The target is a ricin B lectin domain-containing protein from the fungus Leucoagaricus sp. SymC.cos, possibly just one domain of it. Its site is made mostly of loops and combines aromatic side chains with exposed backbone, asparagines and aspartates.

Target sequence: MSTVAGVRAIANNAFNNSVVDLHGGIPTANVIGFNFWGGNNQKWNLVQQTEPNTYHIQSVMTKTYISVNDSNKLVASTTPKAWKIAEYDNGYRISSGDKFWTLDDGKPFTQASPSYLPILTVES

Starting nanobody (VHH): EVQLVESGGGLVQAGESLRLSCAASGSVSNIELMGWYRQPPGKQREGVAAIFWNGITDYAESVKGRFAISKANAKNTVYLQMNSLRPEDTAVYYCKVIQGRKDYWGQGTQVTVSS

Co-folded model of the target and the binder:
């Protein structure tokens, strides 16, 4: 697979039934791990950038982008942020600089420790 | 724990309307999402409509413009108004509530739309 571009659900490999979720469908809300229900706030358009393996990640529901706040938590923003998505083992890892996406024990609203790698799935 | 009681299903003709209700009881604080799924005969269960705690709604494309979800906060009850029903809307309809990291499901109510 040479690219992950397109509309996807982003599943957490470490927690069954957990996906990347725009909390409550609010345009600038937290980006959290949450139970899969299949709605548009759990669908993300991965828009490939000119840098290799680099994407903007845009909510299908609100058209806002996954970014990071001053507390190093994932949030949605009207300003895009570039994310590197690389193959790792049986899935992918998502990063910016030397920090990776993570979700602590599947608890909502917290950035995880230890690190977990999401599994990207094709959304038709 | 949350208990869900669905009502309002039945047999109708194509083009008619039905209104489903789902009342939540028990430990009902901090419900994050209430919604409806359906399982057509011989098919997998699919999402129909949902309403978040903040009142924002989301719909499957196949029902947009025909179905409307609403919530009576004082009663912890969600409604699904189903207009312009078609035979392909025939399914068992399930209420779902997500509270924290737990999913709660109703028993299901049959909706049958005859041509």
């Amino acid at each position: 697979m040479s690219t992950v571009a397109g509309v996807r659900a982003i599943a957490n490999n470490a927690f069954n039934n957990s996906v990347v979720d725009l909390h409550g469908g609010i345009p600038t809300a937290n980006v959290i791990g949450f139970n899969f229900w299949g709605g548009n706030n759990q669908k993300w358009n991965l828009v490939q950038q000119t840098e290799p393996n680099t994407y903007h990640i845009q909510s299908v529901m609100t058209k806002t982008y996954i970014s990071v706040n001053d507390s190093n938590k994932l949030v949605a923003s009207t300003t895009p942020k570039a994310w590197k998505i690389a193959e790792y083992d049986n899935g992918y890892r998502i990063s910016s600089g030397d920090k990776f996406w993570t979700l602590d024990d599947g608890k909502p609203f917290t950035q995880a420790s230890p690190s977990y790698l999401p599994i990207l799935t094709v959304e038709s | 724990e949350v208990q869900l009681v669905e009502s309002g299903g039945g047999l109708v003709q194509a083009g008619e309307s039905l209104r489903l209700s789902c009342a939540a009881s028990g430990s009902v604080s901090n419900i994050e999402l209430m919604g409806w799924y359906r399982q057509p005969p011989g098919k997998q269960r699919e999402g129909v409509a949902a309403i978040f705690w903040n009142g924002i709604t989301d719909y499957a494309e196949s029902v947009k413009g025909r179905f409307a979800i609403s919530k009576a906060n004082a009663k912890n009850t969600v409604y699904l108004q189903m207009n312009s029903l078609r035979p392909e809307d025939t399914a068992v309809y399930y209420c779902k509530v997500i509270q924290g990291r737990k999913d709660y499901w109703g028993q299901g109510t049959q909706v049958t739309v005859s041509s």

Residues are numbered sequentially along each chain, not by an antibody scheme. All structures and outcomes were predicted, and none was checked by experiment.

In the starting model, binder L33, A50, F52 and D58 surrounded target W37, while binder E32 and I98 lay against target F34. Binder D58 also hydrogen-bonded to target N40, and binder R101 and D103 to target N35. Each mutant was made from, and compared with, the best design so far, called the reference. The starting nanobody was the first reference.

## Mutant 1

With D58E+I98G+D103E, the modelled interface deteriorated sharply, leaving no reliable pose. Lengthening both aspartates may have misplaced their hydrogen bonds to target N40 and N35, and glycine removed a side chain that had rested on target F34.

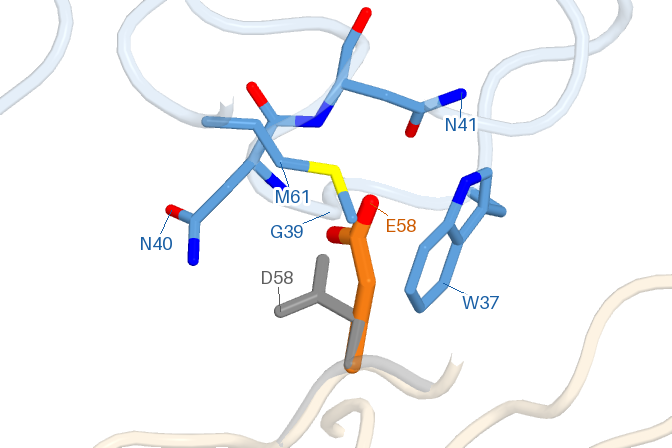
D58E overlaid on the reference pose, with the old side chain gray, the new one orange, and target W37, N40 and N41 among the blue residues. The close-ups each come from a single predicted structure, whose polar contacts are dashed; some don't hold up in repeat predictions, and the text doesn't count them.

## Mutant 2

L33Y+I56L+I98R caused a large deterioration of the modelled interface. The original side chains had made nonpolar contacts with target W37, I26 and F34, respectively. No dependable pose emerged, so the responsible change could not be identified.

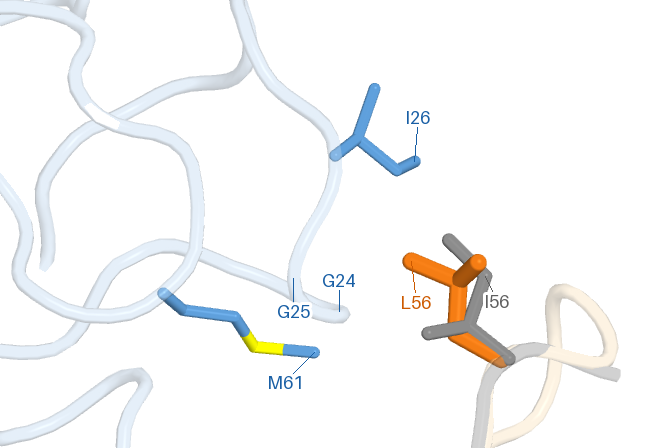
I56L overlaid on the reference pose, near target G24, G25 and I26.

## Mutant 3

F52V alone made the modelled interface deteriorate severely. The phenylalanine had spanned target G24, W37 and N41. Valine was probably too short to fill that space, and the nanobody could no longer be placed with confidence.

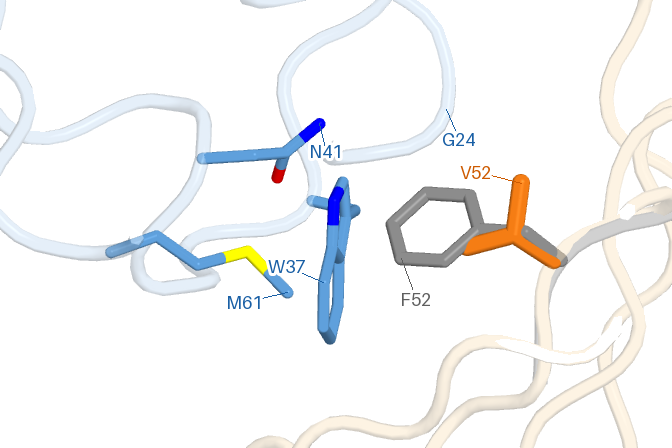
F52V overlaid on the reference pose, near target G24, W37 and N41.

## Mutant 4

After E32I+F52N+Y59T, the modelled interface deteriorated greatly and the pose became uncertain. Losing the binder's F52 ring could have sufficed, given mutant 3, although binder E32 had also touched target F34, and binder Y59 had grazed target N40.

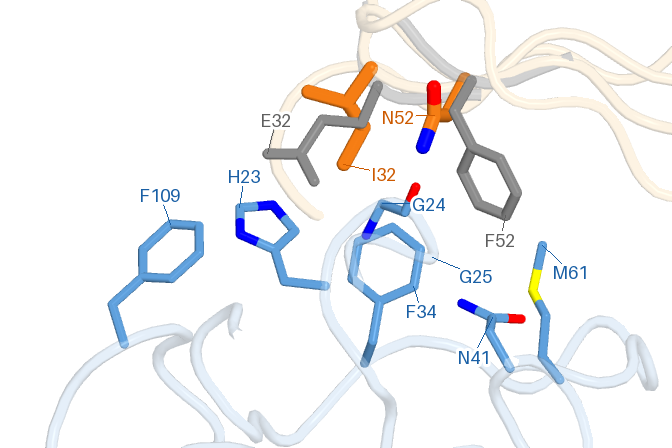
F52N and E32I overlaid on the reference pose, near target G24, F34 and N41.

## Mutant 5

E32D+L33R+K96R greatly improved the modelled interface and became the reference. Binder R33 kept leucine's contact with target W37, added target F34, and formed a salt bridge with target D21. Arginine plausibly suited this spot because it can lie along aromatic rings while pairing with a carboxylate.

Binder D32 stayed on target F34 and gained a hydrogen bond to target H23. Binder R96 bonded to the backbone of target F36 and leaned on target W37, both of which lysine had only brushed. Together, the gains apparently outweighed binder F52 and D58 leaving target W37, and binder D103 releasing target N35.

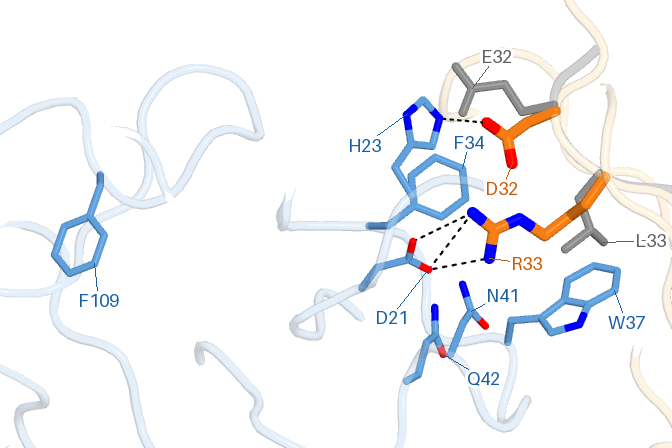
L33R and E32D beside target D21, H23, F34 and W37.

## Mutant 6

A steep deterioration of the modelled interface followed W53L+N54W+D58S, and no convincing pose remained. Binder N54 and D58 had hydrogen-bonded to target G24 and N40, making them likelier causes than binder W53, which had only skimmed the surface.

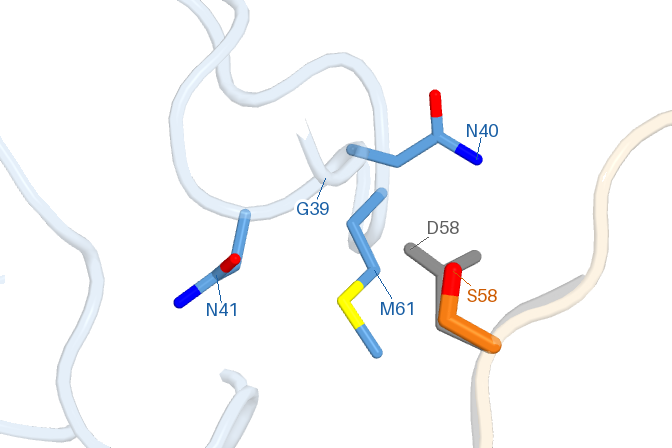
D58S overlaid on the reference pose, near target N40 and M61.

## Mutant 7

With R33S, the modelled interface deteriorated badly, to the point of having no trustworthy pose. Serine presumably could neither reach target D21 nor cover target F34 and W37 as arginine had.

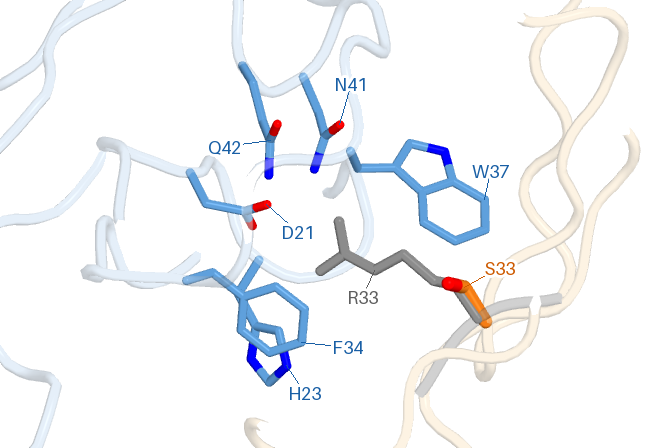
R33S overlaid on the reference pose, near target D21, F34 and W37.

## Mutant 8

D58N brought a large deterioration in the modelled interface and left the pose unresolved. Aspartate had hydrogen-bonded to both the backbone and side chain of target N40. Asparagine is nearly the same size, so the charge or the paired acceptor oxygens probably mattered.

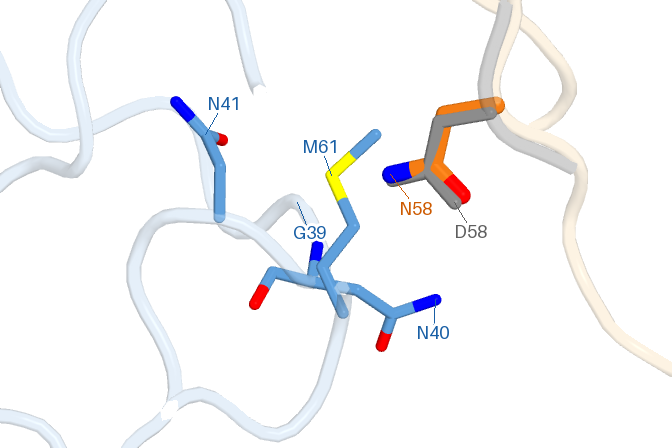
D58N overlaid on the reference pose, near target G39, N40 and N41.

## Mutant 9

Under R33W+N54Y+G100N, the modelled interface deteriorated heavily. Binder W33 still covered target F34 and W37, but the salt bridge to target D21 vanished, as did binder D32's bond to target H23. Binder Y54 touched target G24 and I26 without the former backbone hydrogen bond, and binder N100 found no lasting partner. Aromatic contact apparently could not replace the polar interactions.

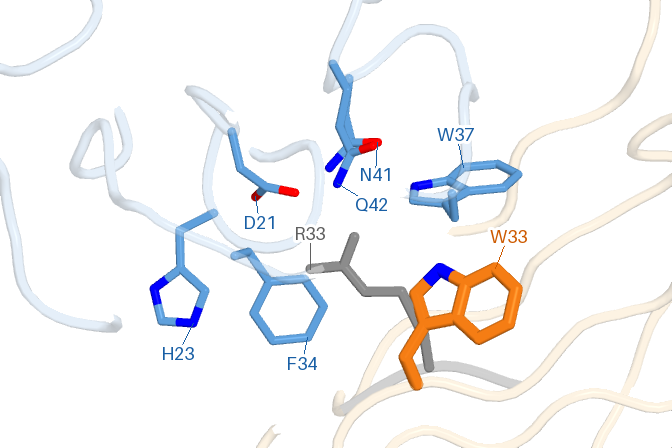
R33W beside target D21, F34 and W37.

## Mutant 10

F52L+G100A+D103M made the modelled interface deteriorate sharply, with no credible pose. Of the replaced residues, only binder F52 had made substantial contact, with target G24 and N41, so losing its flat ring was the likeliest cause.

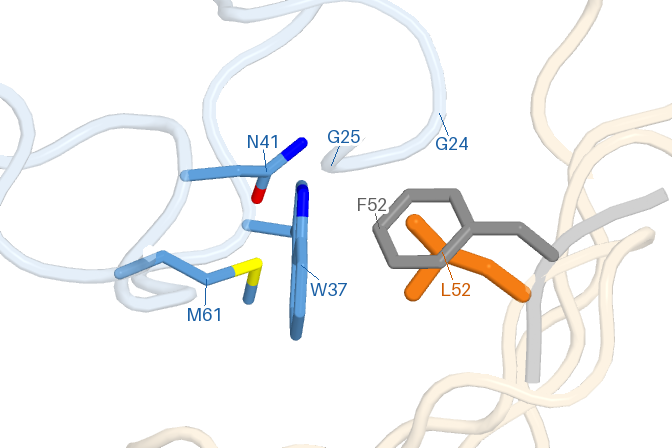
F52L beside target G24, W37 and N41.

## Mutant 11

With V28T+W53Y+N54T, the modelled interface improved, and this mutant became the reference. Binder Y53 settled against target H23 and G24, which tryptophan had hardly reached. Binder T54 kept the hydrogen bond to the target G24 backbone while adding packing against G24 and I26, as suits a side chain with both a hydroxyl and a methyl.

Binder F52 also picked up target M61. Binder position 28 made no stable contact before or after, so the gain probably came from CDR2, though no change was tested alone.

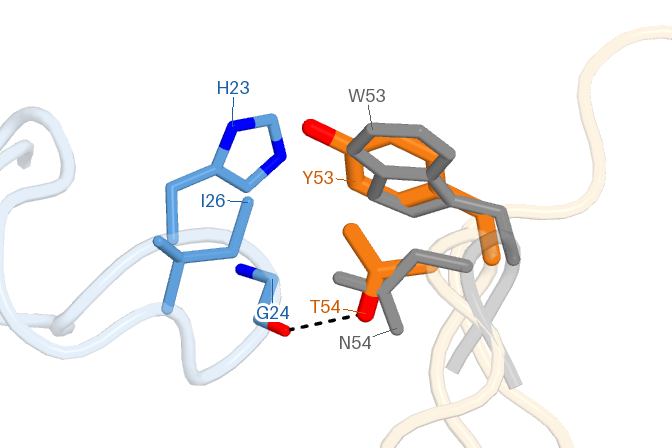
W53Y and N54T beside target H23, G24 and I26.

## Mutant 12

R33N+Y53R+T54I led to a severe deterioration of the modelled interface and an undetermined pose. The changes removed the charge paired with target D21, the ring against target H23, and the hydroxyl beside target G24. The first loss alone may have been enough.

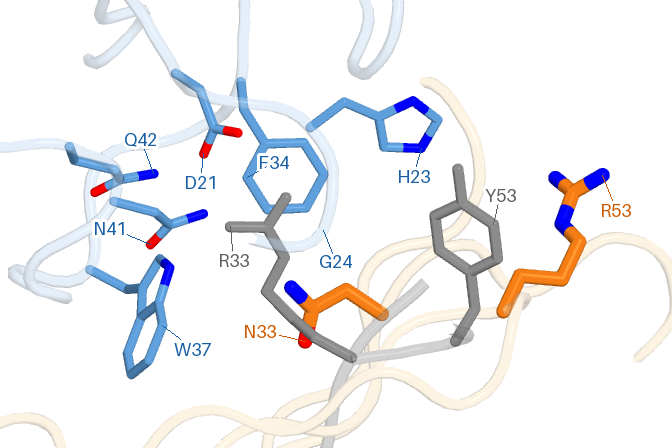
R33N and Y53R beside target D21, H23, G24 and W37.

## Mutant 13

I98A improved the modelled interface and was carried forward in the new reference. Alanine still touched target F34 and W37. Binder D103 regained its hydrogen bond to target N35, while binder R101 came off target F34. The smaller side chain may have let CDR3 sit more comfortably against the two rings.

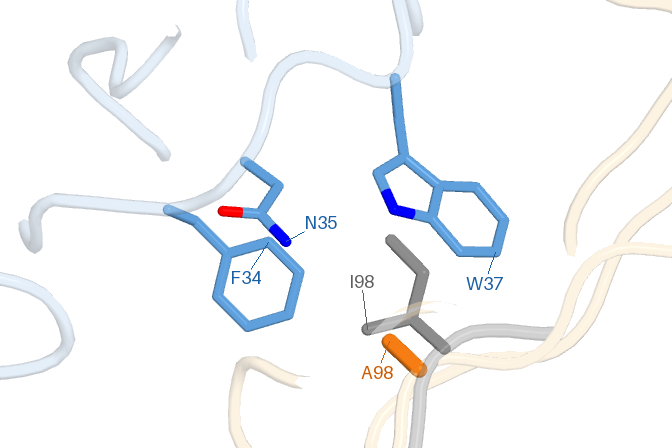
I98A beside target F34, N35 and W37.

## Mutant 14

R96K left the modelled interface essentially unchanged, so the reference kept arginine. Lysine stayed on target W37 but lost the bond to the target F36 backbone. Possibly in compensation, binder R101 returned to target F34 and binder D103 hydrogen-bonded to target W37. This suggested that K96R had contributed little to mutant 5.

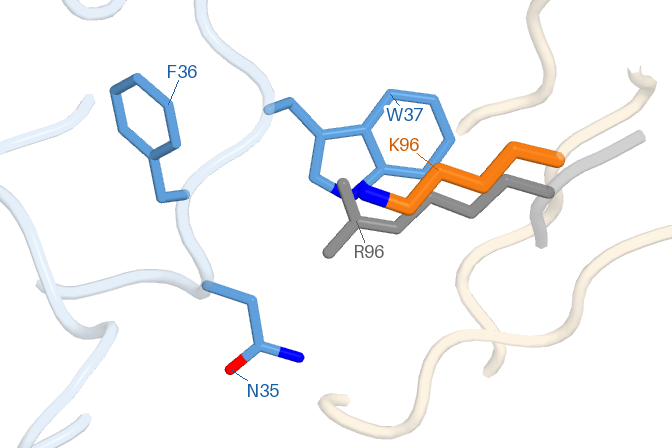
R96K beside target N35, F36 and W37.

## Mutant 15

For G35Y+F52W+R96M, the modelled interface deteriorated greatly, and no clear pose was found. Larger rings may have crowded the space near target W37, G24 and N41. Methionine also could not reproduce arginine's bond to target F36, but mutant 14 had tolerated that loss.

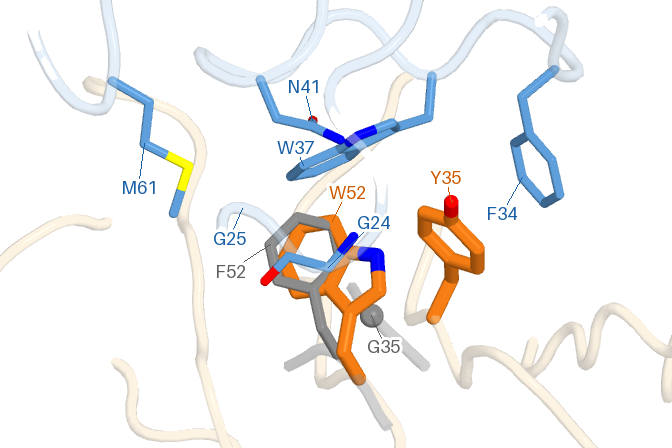
F52W and G35Y beside target G24, W37 and N41.

## Mutant 16

T54S+D58Y+V97Y produced a major deterioration of the modelled interface, without a reliable placement. Losing the carboxylate that had engaged target N40 was a plausible cause. Reduced packing at target I26 or added bulk near target W37 could also have contributed.

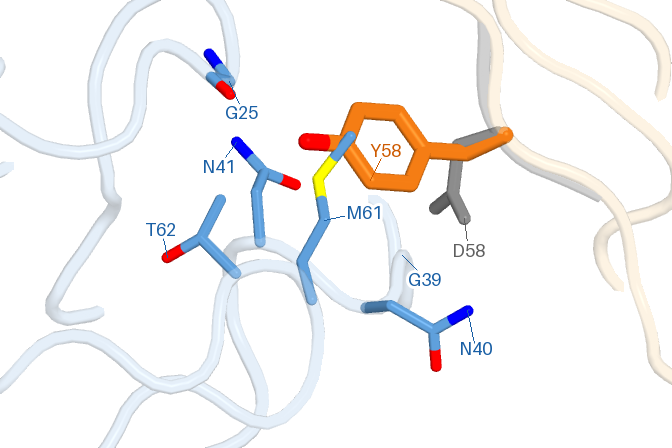
D58Y overlaid on the reference pose, near target N40, N41 and M61.

## Mutant 17

With R33L, the modelled interface deteriorated steeply. Leucine still lay against target F34 and W37, but the salt bridge to target D21 was gone, along with the bonds from binder D32 and D103 to target H23 and N35. This single reversion suggested that arginine's charged tip mattered well beyond its packing.

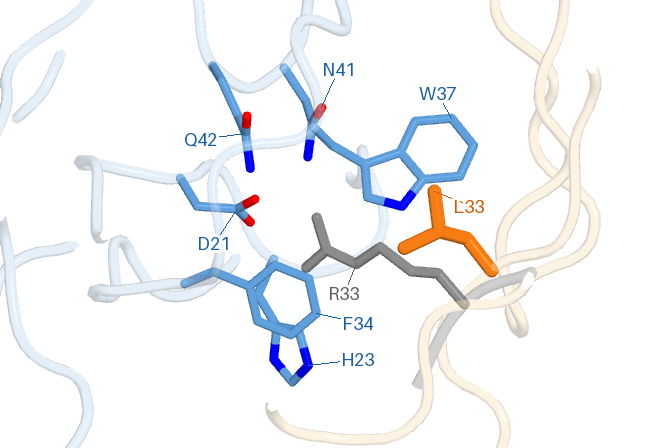
R33L beside target D21, H23, F34 and W37.

## Mutant 18

A large deterioration of the modelled interface came with I56V+R101V+D103W. Binder R101 had formed a salt bridge with target D105 and hydrogen bonds to target D105 and N35, whereas valine merely grazed target F34 and G106. Binder V56 touched target G25 instead of I26. Binder W103 rested on target F34, N35 and W37 but lacked aspartate's hydrogen bond, and binder A98 lost target W37. The new packing apparently did not repay these losses.

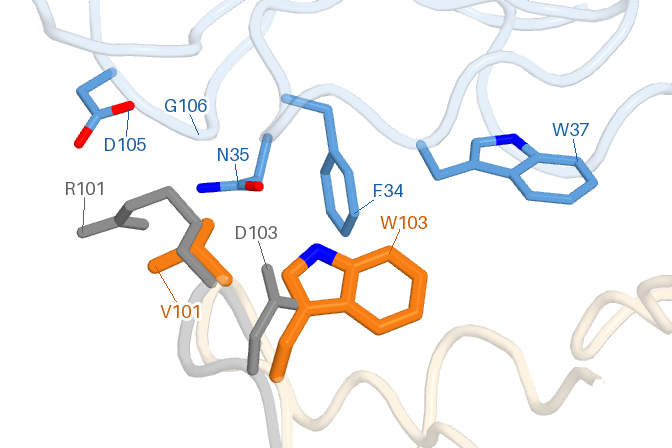
R101V and D103W beside target F34, N35, W37 and D105.

## Mutant 19

After T57S+D58G+D103I, the modelled interface deteriorated severely and had no dependable pose. Removing the aspartates bonded to target N40 and N35 probably cost more than altering binder T57, which had scarcely met target M61.

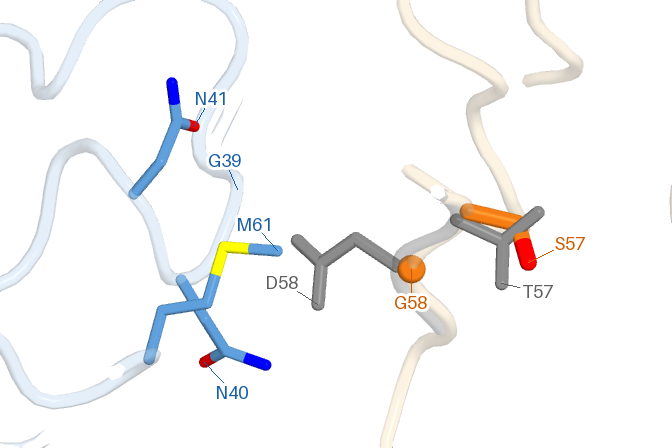
D58G and T57S overlaid on the reference pose, near target N40 and M61.

## The final design

Mutant 13 was the best design overall, carrying V28T+E32D+L33R+W53Y+N54T+K96R+I98A. Its modelled interface was confidently predicted and greatly improved over the start.

Final sequence: EVQLVESGGGLVQAGESLRLSCAASGSTSNIDRMGWYRQPPGKQREGVAAIFYTGITDYAESVKGRFAISKANAKNTVYLQMNSLRPEDTAVYYCRVAQGRKDYWGQGTQVTVSS

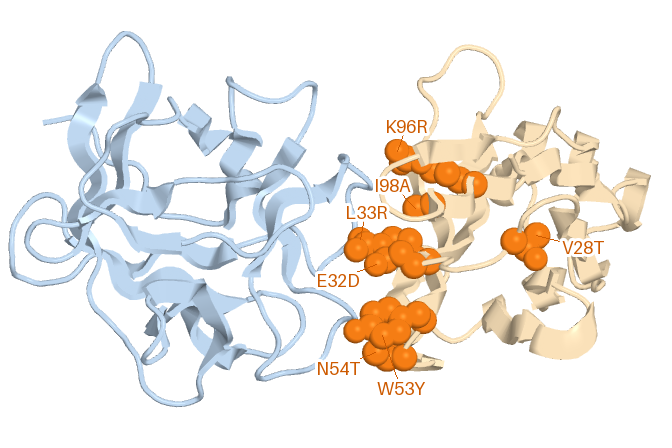
The final complex, with the target pale blue, the binder pale orange, and side chains that differ from the start as orange spheres.

## What the target wants from a binder

The predictions favored three binder anchors, each supported by single changes: arginine at 33 to pair with target D21 and cover F34 and W37, phenylalanine at 52 against target G24 and N41, and aspartate at 58 to hydrogen-bond with target N40. At binder 98, alanine suited the target's aromatic pair better than isoleucine, while arginine and lysine served about equally at 96.

Evidence for the surrounding positions came only from combined changes. There the models favored binder D32 and Y53 by target H23, binder T54 and I56 along target G24 to I26, and binder R101 and D103 facing target D105 and N35.

The predictions argued against trading salt bridges or hydrogen bonds for hydrophobic bulk, shrinking binder F52, and probably enlarging it too. Even a close substitute, such as asparagine for binder D58, was predicted to be costly.